Student: Which surface of the target does this nanobody cover? The target is a copper-binding protein MbnP-like domain-containing protein.

Target sequence: MKYFFALFIFFTFFNSCDTEDKIKISLEFRHFIDEENLELNSLIYTNSSQETYSIQRLLYVVSDIKFHCENGETVSLPKYHFVNLDNLDSSILENISLPSFCTSISFTFGFSGAENSSNLYLNESDNFHNLMFWPDIIGGGYHYLKLEGKYYNSNQEEQFYNTHTGSLNGIDYSFDYEFIINETNFSTVYVDLNINNFYNNPIYSFEEYGSGIMQNEAAQQNIFNNLNDVFSIETN

Starting nanobody: QVQLQESGGGLVQAGGSLRLSCVASGRLGTDGLLVWFRQAPGKERKFVAAIIGDRDFYAESVKGRFTISRDNAKNTVHLQMNSLKPEDTAVYYCHSFGDWPRGDYWGKGTQVTVSS

The two are predicted to dock like this:
Amino acid sequence: MKYFFALFIFFTFFNSCDTEDKIKISLEFRHFIDEENLELNSLIYTNSSQETYSIQRLLYVVSDIKFHCENGETVSLPKYHFVNLDNLDSSILENISLPSFCTSISFTFGFSGAENSSNLYLNESDNFHNLMFWPDIIGGGYHYLKLEGKYYNSNQEEQFYNTHTGSLNGIDYSFDYEFIINETNFSTVYVDLNINNFYNNPIYSFEEYGSGIMQNEAAQQNIFNNLNDVFSIETN
Amino acid sequence: QVQLQESGGGLVQAGGSLRLSCVASGRLGTDGLLVWFRQAPGKERKFVAAIIGDRDFYAESVKGRFTISRDNAKNTVHLQMNSLKPEDTAVYYCHSFGDWPRGDYWGKGTQVTVSS
Repeated sequence: MKYFFALFIFFTFFNSCDTEDKIKISLEFRHFIDEENLELNSLIYTNSSQETYSIQRLLYVVSDIKFHCENGETVSLPKYHFVNLDNLDSSILENISLPSFCTSISFTFGFSGAENSSNLYLNESDNFHNLMFWPDIIGGGYHYLKLEGKYYNSNQEEQFYNTHTGSLNGIDYSFDYEFIINETNFSTVYVDLNINNFYNNPIYSFEEYGSGIMQNEAAQQNIFNNLNDVFSIETN
Repeated sequence: QVQLQESGGGLVQAGGSLRLSCVASGRLGTDGLLVWFRQAPGKERKFVAAIIGDRDFYAESVKGRFTISRDNAKNTVHLQMNSLKPEDTAVYYCHSFGDWPRGDYWGKGTQVTVSS
């Protein structure tokens, strides 16, 4: 009667807990003319050629959006992001799940190389194909930019301008960006577009190129050469 | 402000011809892209033909049968449709990319019906 020595063999099972929390962030595209918020349909802006102009319509696409994170982890967003200022909801991409530390964001203005293929996005619900297709005879694929408005010419007459860009005659006018994320605690990455920088450094003149540039290699090249500083980022 | 108005549709027998017109009520850019699309009942809207400056191009299904042309003095684009087939039956829409209008200005279209 009394005293069993039970040999306790402790099998410690460590359950693998998820030790890394993911954060949820938004990507928001914001639009400026230098230090001012964009106001559509106002003939009040001045480019580096001293042409007074307005913005009446702005559509553009970015693709290959990636967050570069700790331990070489990369979070890639699908397809593309289409910004159309006729639909303000298009400026925000919500519910992006990231690891706790991401050190940079990269993206392409437009589509690079073989990713710029005609009819690839025929069935997208955002009407992207119908709004943005680029004719096969001049390069195929899609517009990167539709930036449209009015300006005063050298005779003070109102004229239209249409900065429509895309692949032209086998030349890829897309542009790749990478931006460092300096903060470790944020809920939004702002992608800021300074629209006036499309027309600055080198100087771009609406009157020199005329109302449409889709077939103008010199104008397409001028816009391409200006792309380095059109985007920047902030976090909150 | 540019508005686009399509006309010239109708009922035609297979092998027949129609000429569609797209008239702009505003100013068009000289290098602007003008496009004909078509939509068959219950189908997606599909590219037919486009003109930009003095260049034209066509969907494979209409190449050699359809001809797009532009009269800049009248702000008008035409689509000449020859050797029509029943599968060409659709509502035909004109759209401009190079100038006004905004991206949601698809006109009401013009009906083309090709009977066998």

Tutor: The site spans several strands, a short helical stretch and neighbouring loops, although the starting nanobody has no reliable placement. Every verdict on binding comes from a predicted interface, so structures and outcomes alike are computed, not measured. Numbering is sequential along each chain, and all mutations are in the binder.

Student: Which binds more tightly, F97D+D99G or the starting design?

Tutor: The variant, by prediction, so it becomes the running best. In CDR3, D97 forms a salt bridge with target K146, despite the like charge of target E148 nearby. G99 just grazes target N162, S211 and G212. Charge pairing plausibly helps, but neither mutation is tested alone.

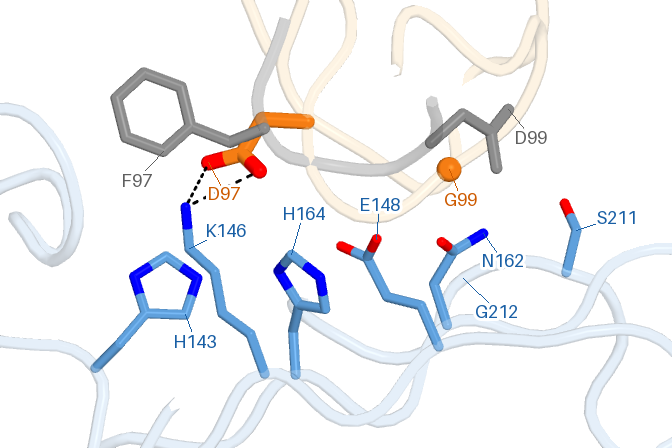
F97D+D99G near target K146, E148 and N162, with old side chains gray, new ones orange and target residues blue. Here and below, any dashes link polar atoms that lie close in one sampled model; a bond that most other predictions lack is treated as absent in the text.

Student: How does D97L+G98R bind compared with the running best?

Tutor: Far more weakly in the prediction, with no dependable pose. Leucine cannot keep the salt bridge to target K146, and arginine may not fit where G98 lies close to target N162 and H164.

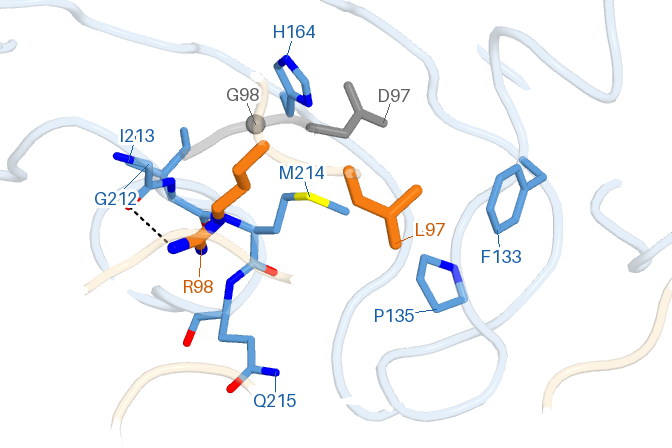
D97L+G98R with target F133, H164 and M214.

Student: What happens to predicted affinity with R55K+F57S?

Tutor: It holds about steady, and the running best stays. In CDR2, both new residues still lean on target I137, but R55's hydrogen bonds to target Q215 and the I137 backbone disappear, as does F57's contact with target D136. Gains elsewhere, including a salt bridge from D104 to target K146, may compensate.

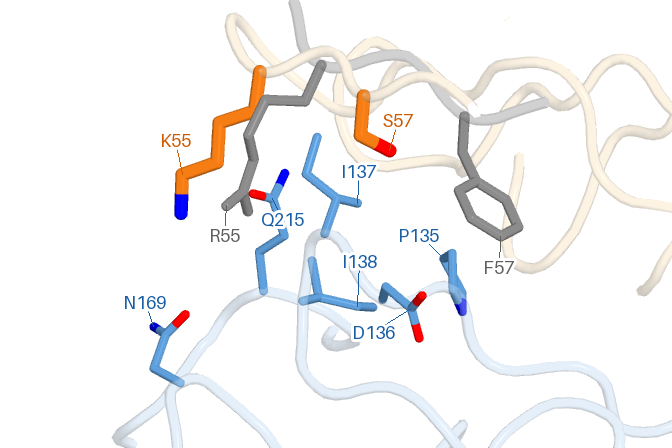
R55K+F57S with target D136, I137 and Q215.

Student: Would F57S+R102G tighten or loosen the grip?

Tutor: Tighten it greatly, as modelled, and both are carried forward. R102 gives up a salt bridge to target E148 and a hydrogen bond to target Q56. In exchange, P101 settles against target F160 and the G103 backbone hydrogen-bonds to E148. Glycine may let CDR3 sit better, though F57S could contribute too.

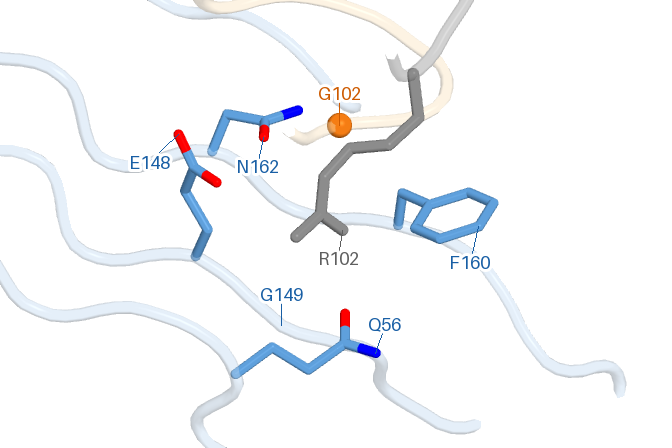
R102G with target Q56, E148 and F160.

Student: Is I52F+G98E+G102Y a gain or a loss for binding?

Tutor: A large predicted loss. F52 adds target I138 to its contacts, E98 hydrogen-bonds to the target backbone at I213 and M214, and Y102 meets target N162. However, D31 in CDR1 loses its hydrogen bonds to target S211 and G212, suggesting that the added bulk displaces that loop.

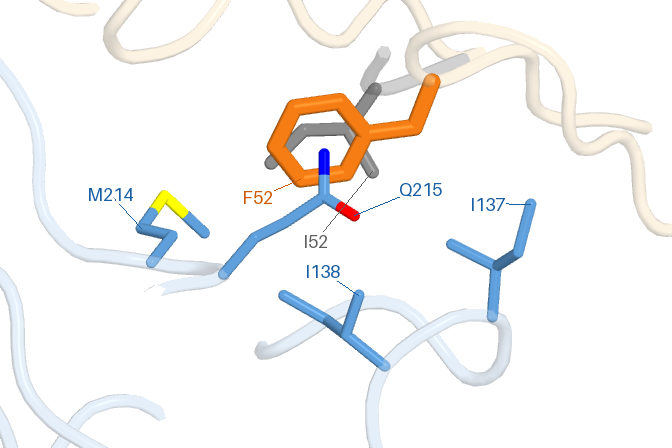
I52F with target I137, I138, M214 and Q215.

Student: Which holds the target more tightly, D31F+I52L or the running best?

Tutor: The running best, by a wide predicted margin. Phenylalanine cannot supply D31's hydrogen bonds and only brushes target S211 and G212. In CDR2, L52 keeps target Q215 but trades target I137 and M214 for I138.

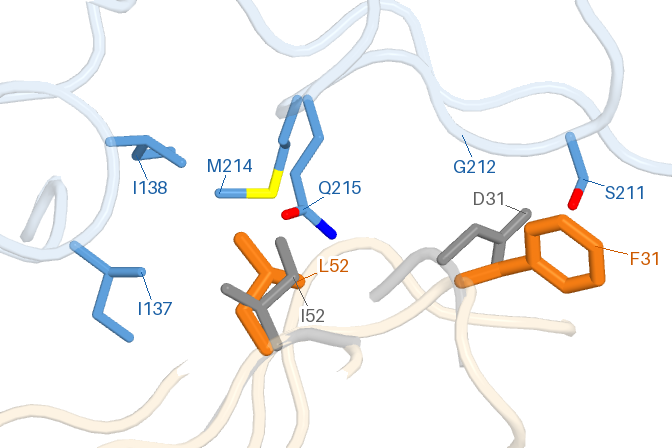
D31F+I52L with target I137, I138, S211 and G212.

Student: How does D56E+S57A compare?

Tutor: It is predicted to bind more weakly. Binder position 56 still skims target I137, and position 57 still rests against it, so the contacts don't explain the drop.

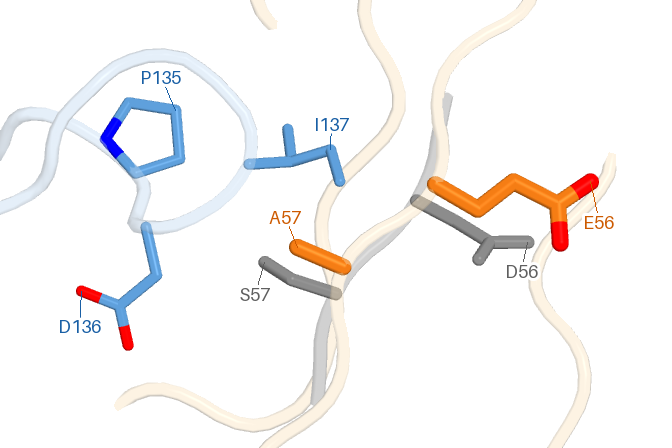
D56E+S57A with target P135, D136 and I137.

Student: How does predicted affinity respond to D31L+D97E?

Tutor: It falls sharply. The longer E97 keeps the salt bridge to target K146 and adds a hydrogen bond to target H143, but L31 makes no lasting contact. The cost could lie in D31's lost hydrogen bonds, glutamate's extra length, or both.

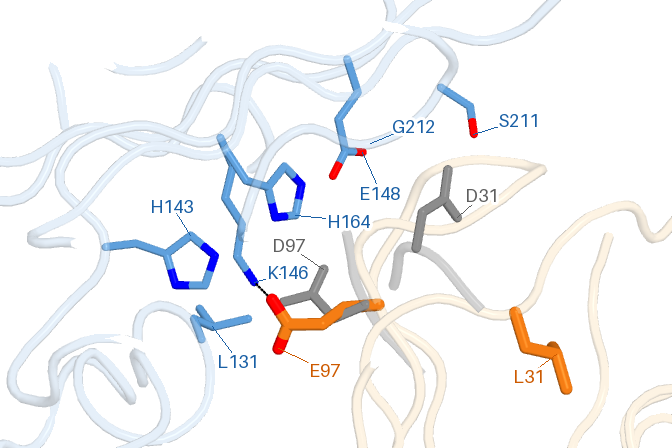
D31L+D97E with target H143, K146, S211 and G212.

Student: Would V35L+G98S tighten or loosen the hold?

Tutor: Loosen it, according to the prediction. L35 meets target F133 as valine does, and S98 presses on target H164. Yet L33 loses its packing against target F133, and D31 against target G212, so even small enlargements may disturb neighbours.

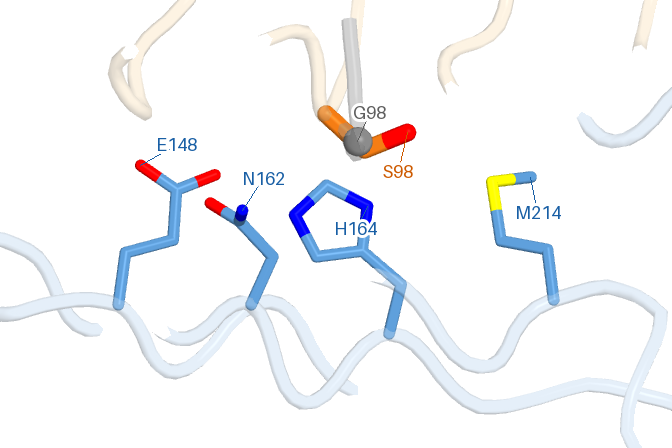
G98S with target N162, H164 and M214.

Student: Would A50S+I52W be a gain or a loss?

Tutor: A heavy predicted loss, leaving no trustworthy placement. In the running best, A50 lightly touches target F133, P135 and I137, while I52 fits against target I137, M214 and Q215. Tryptophan may be too large, and serine may suit this greasy patch poorly.

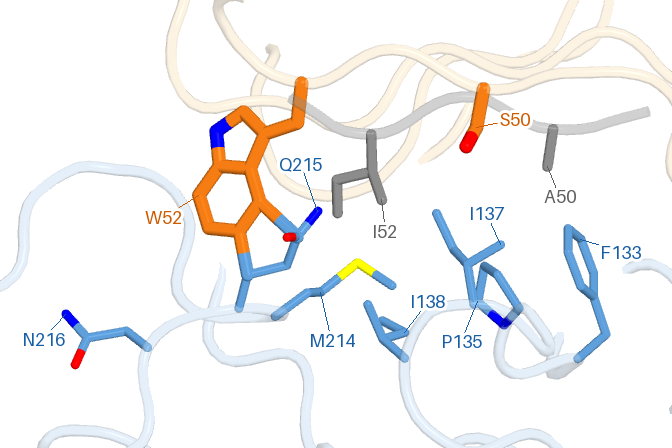
A50S+I52W with target F133, I137 and M214.

Student: Between D56V+D97W and the running best, which binds more tightly?

Tutor: The running best is predicted to, by far. V56 stays marginal to the interface. W97 lies against target F133 and K146 but cannot pair with the lysine's charge, a likely cost. Other contacts also go, including the G99 backbone hydrogen bond to target N162.

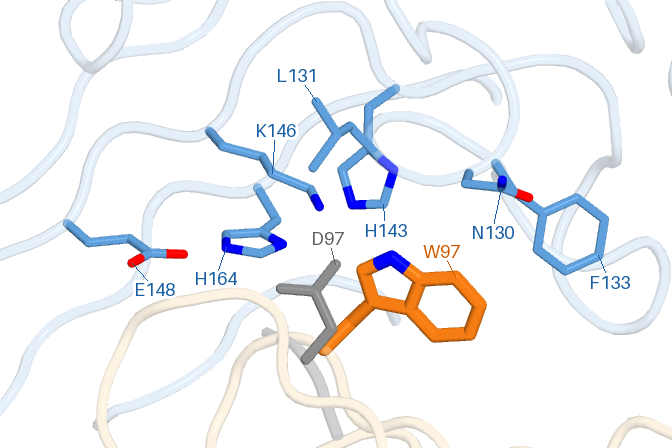
D97W with target F133, K146 and E148.

Student: How does I52L+G99L+G103R bind by comparison?

Tutor: Much more weakly, as computed. L52 swaps target M214 for I138, and L99 keeps its backbone hydrogen bond to target N162. R103 loses the backbone bond to target E148, though G102 picks one up. D31's hydrogen bonds vanish too, hinting at a wider shift.

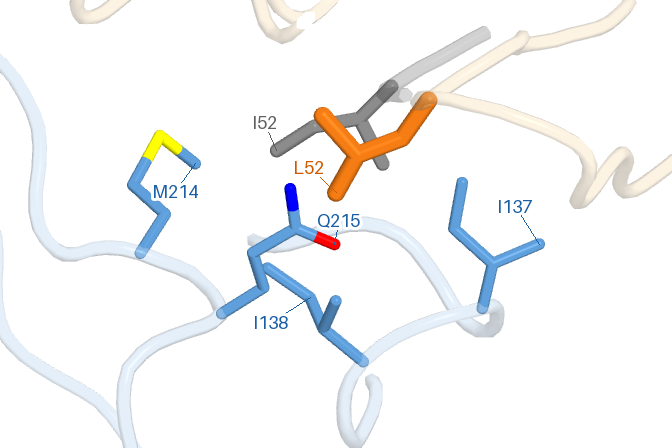
I52L with target I137, I138, M214 and Q215.

Student: What does S57E+W100Y do to predicted affinity?

Tutor: It leaves it about level, so neither is kept. Y100 covers target F160 and S211, as tryptophan does. E57 gains hydrogen bonds to the target backbone at D136 and I137, but repulsion from D136 may cancel the benefit.

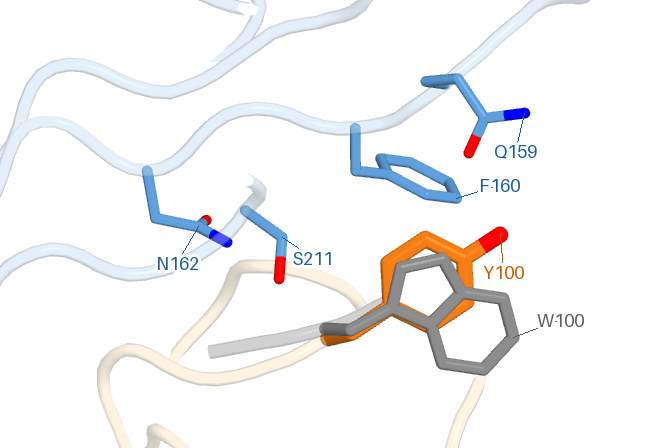
W100Y with target F160, N162 and S211.

Student: Does G98Y+G103H tighten or loosen the grip?

Tutor: It loosens the modelled grip considerably. Y98 lies against target N162 and G212, while D31 loses its hold on target S211 and G212, perhaps crowded out. H103 lacks glycine's backbone hydrogen bond to target E148.

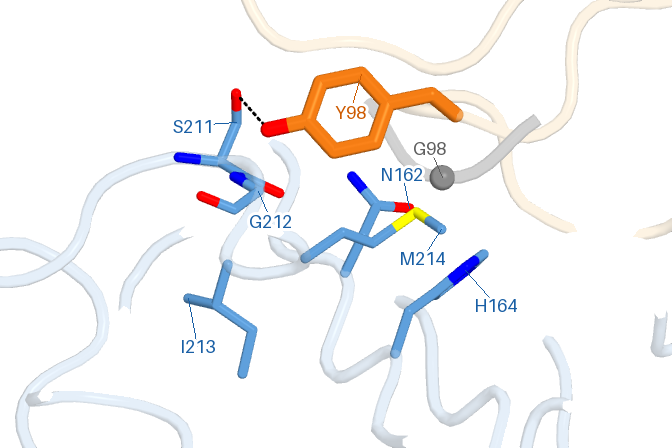
G98Y with target N162, S211 and G212.

Student: Is D56M+D97W a gain or a loss?

Tutor: A large loss in predicted binding. M56 hardly reaches target I137. W97 contacts target F133, K146 and H164, but the salt bridge and D31's hydrogen bonds are gone. Extra packing seems a poor substitute for charge here.

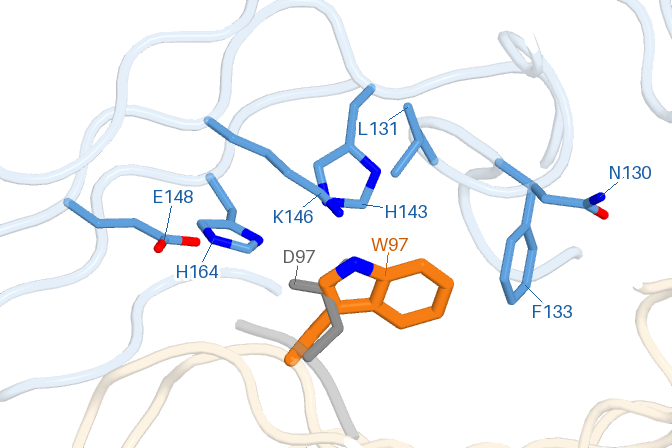
D97W with target F133, K146 and H164.

Student: Which binds more tightly, D31F+I52L+W100E or the running best?

Tutor: The variant is predicted to, and it becomes the running best. E100 keeps tryptophan's contacts with target F160 and S211 and adds a hydrogen bond to S211. F31 has no stable contact, while L52 meets target I138, M214 and Q215. Elsewhere, the G98 backbone bonds to target N162 and D97 no longer sits close to target E148, although L33 and S57 each lose some packing.

Since D31F+I52L alone fares far worse on the same background, W100E makes the difference in this combination. It may take over D31's hold on target S211.

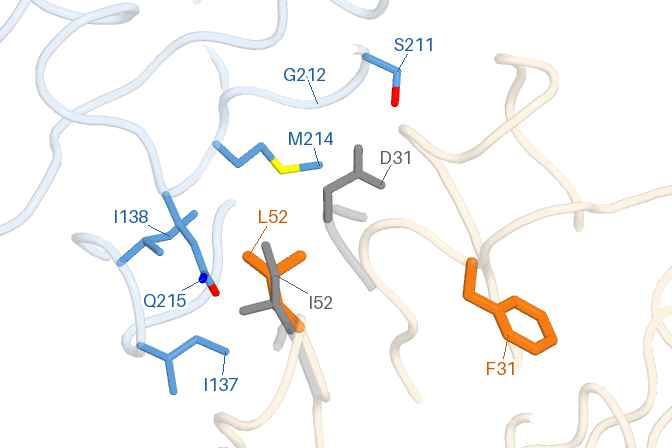
D31F+I52L with target I138, S211, M214 and Q215.

Student: How does G32A+I51M bind compared with that design?

Tutor: About equally, by prediction, so neither is kept. A32, like glycine, makes no steady contact, and M51 only just reaches target I137. Gains such as F31 meeting target G212 come alongside D97 losing its packing against target H164.

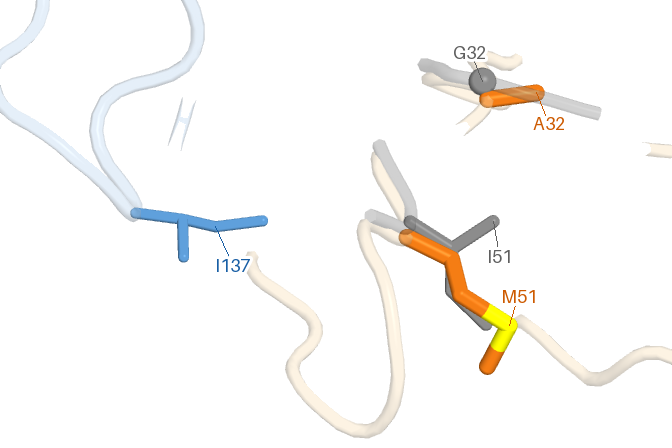
G32A+I51M with target I137.

Student: Which design is best overall?

Tutor: The one carrying D31F+I52L+F57S+F97D+D99G+W100E+R102G. It has a confidently modelled interface and is predicted to bind far better than the start.

Final sequence: QVQLQESGGGLVQAGGSLRLSCVASGRLGTFGLLVWFRQAPGKERKFVAAILGDRDSYAESVKGRFTISRDNAKNTVHLQMNSLKPEDTAVYYCHSDGGEPGGDYWGKGTQVTVSS

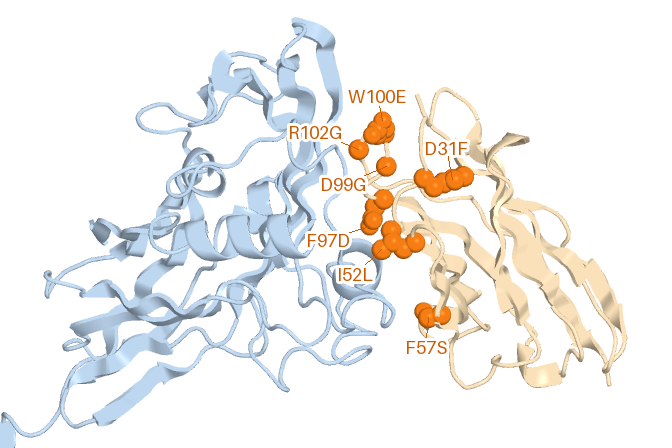
The whole final complex, with the target pale blue, the binder pale orange and side chains that differ from the start as orange spheres.

Student: What does this target want from a binder?

Tutor: The predictions favor an acidic, glycine-rich CDR3 against the strands. D97 and D104 pair with target K146, D104 also pairs with target R57, and E100 hydrogen-bonds to target S211 while joining P101 against target F160. The backbones of G98 and G99 bond to target N162, and that of G103 to target E148.

Around this, they favor hydrophobic packing: V35, F37 and F47 on target F133, L33 on target P135 and M214, and a medium aliphatic side chain at 52 beside target M214 and Q215. R55 holds the backbone of target I137, while framework E44, R45, K46 and W106 cover target L122, N123 and N130.

They disfavor losing aspartate at binder position 97, adding side chains at 98 or 103, placing aromatics at 52, and leaving target S211 without a hydrogen-bond partner. Each of those warnings is inferred from mutations made in combination, and a pair that fares badly alone can still belong to a better design.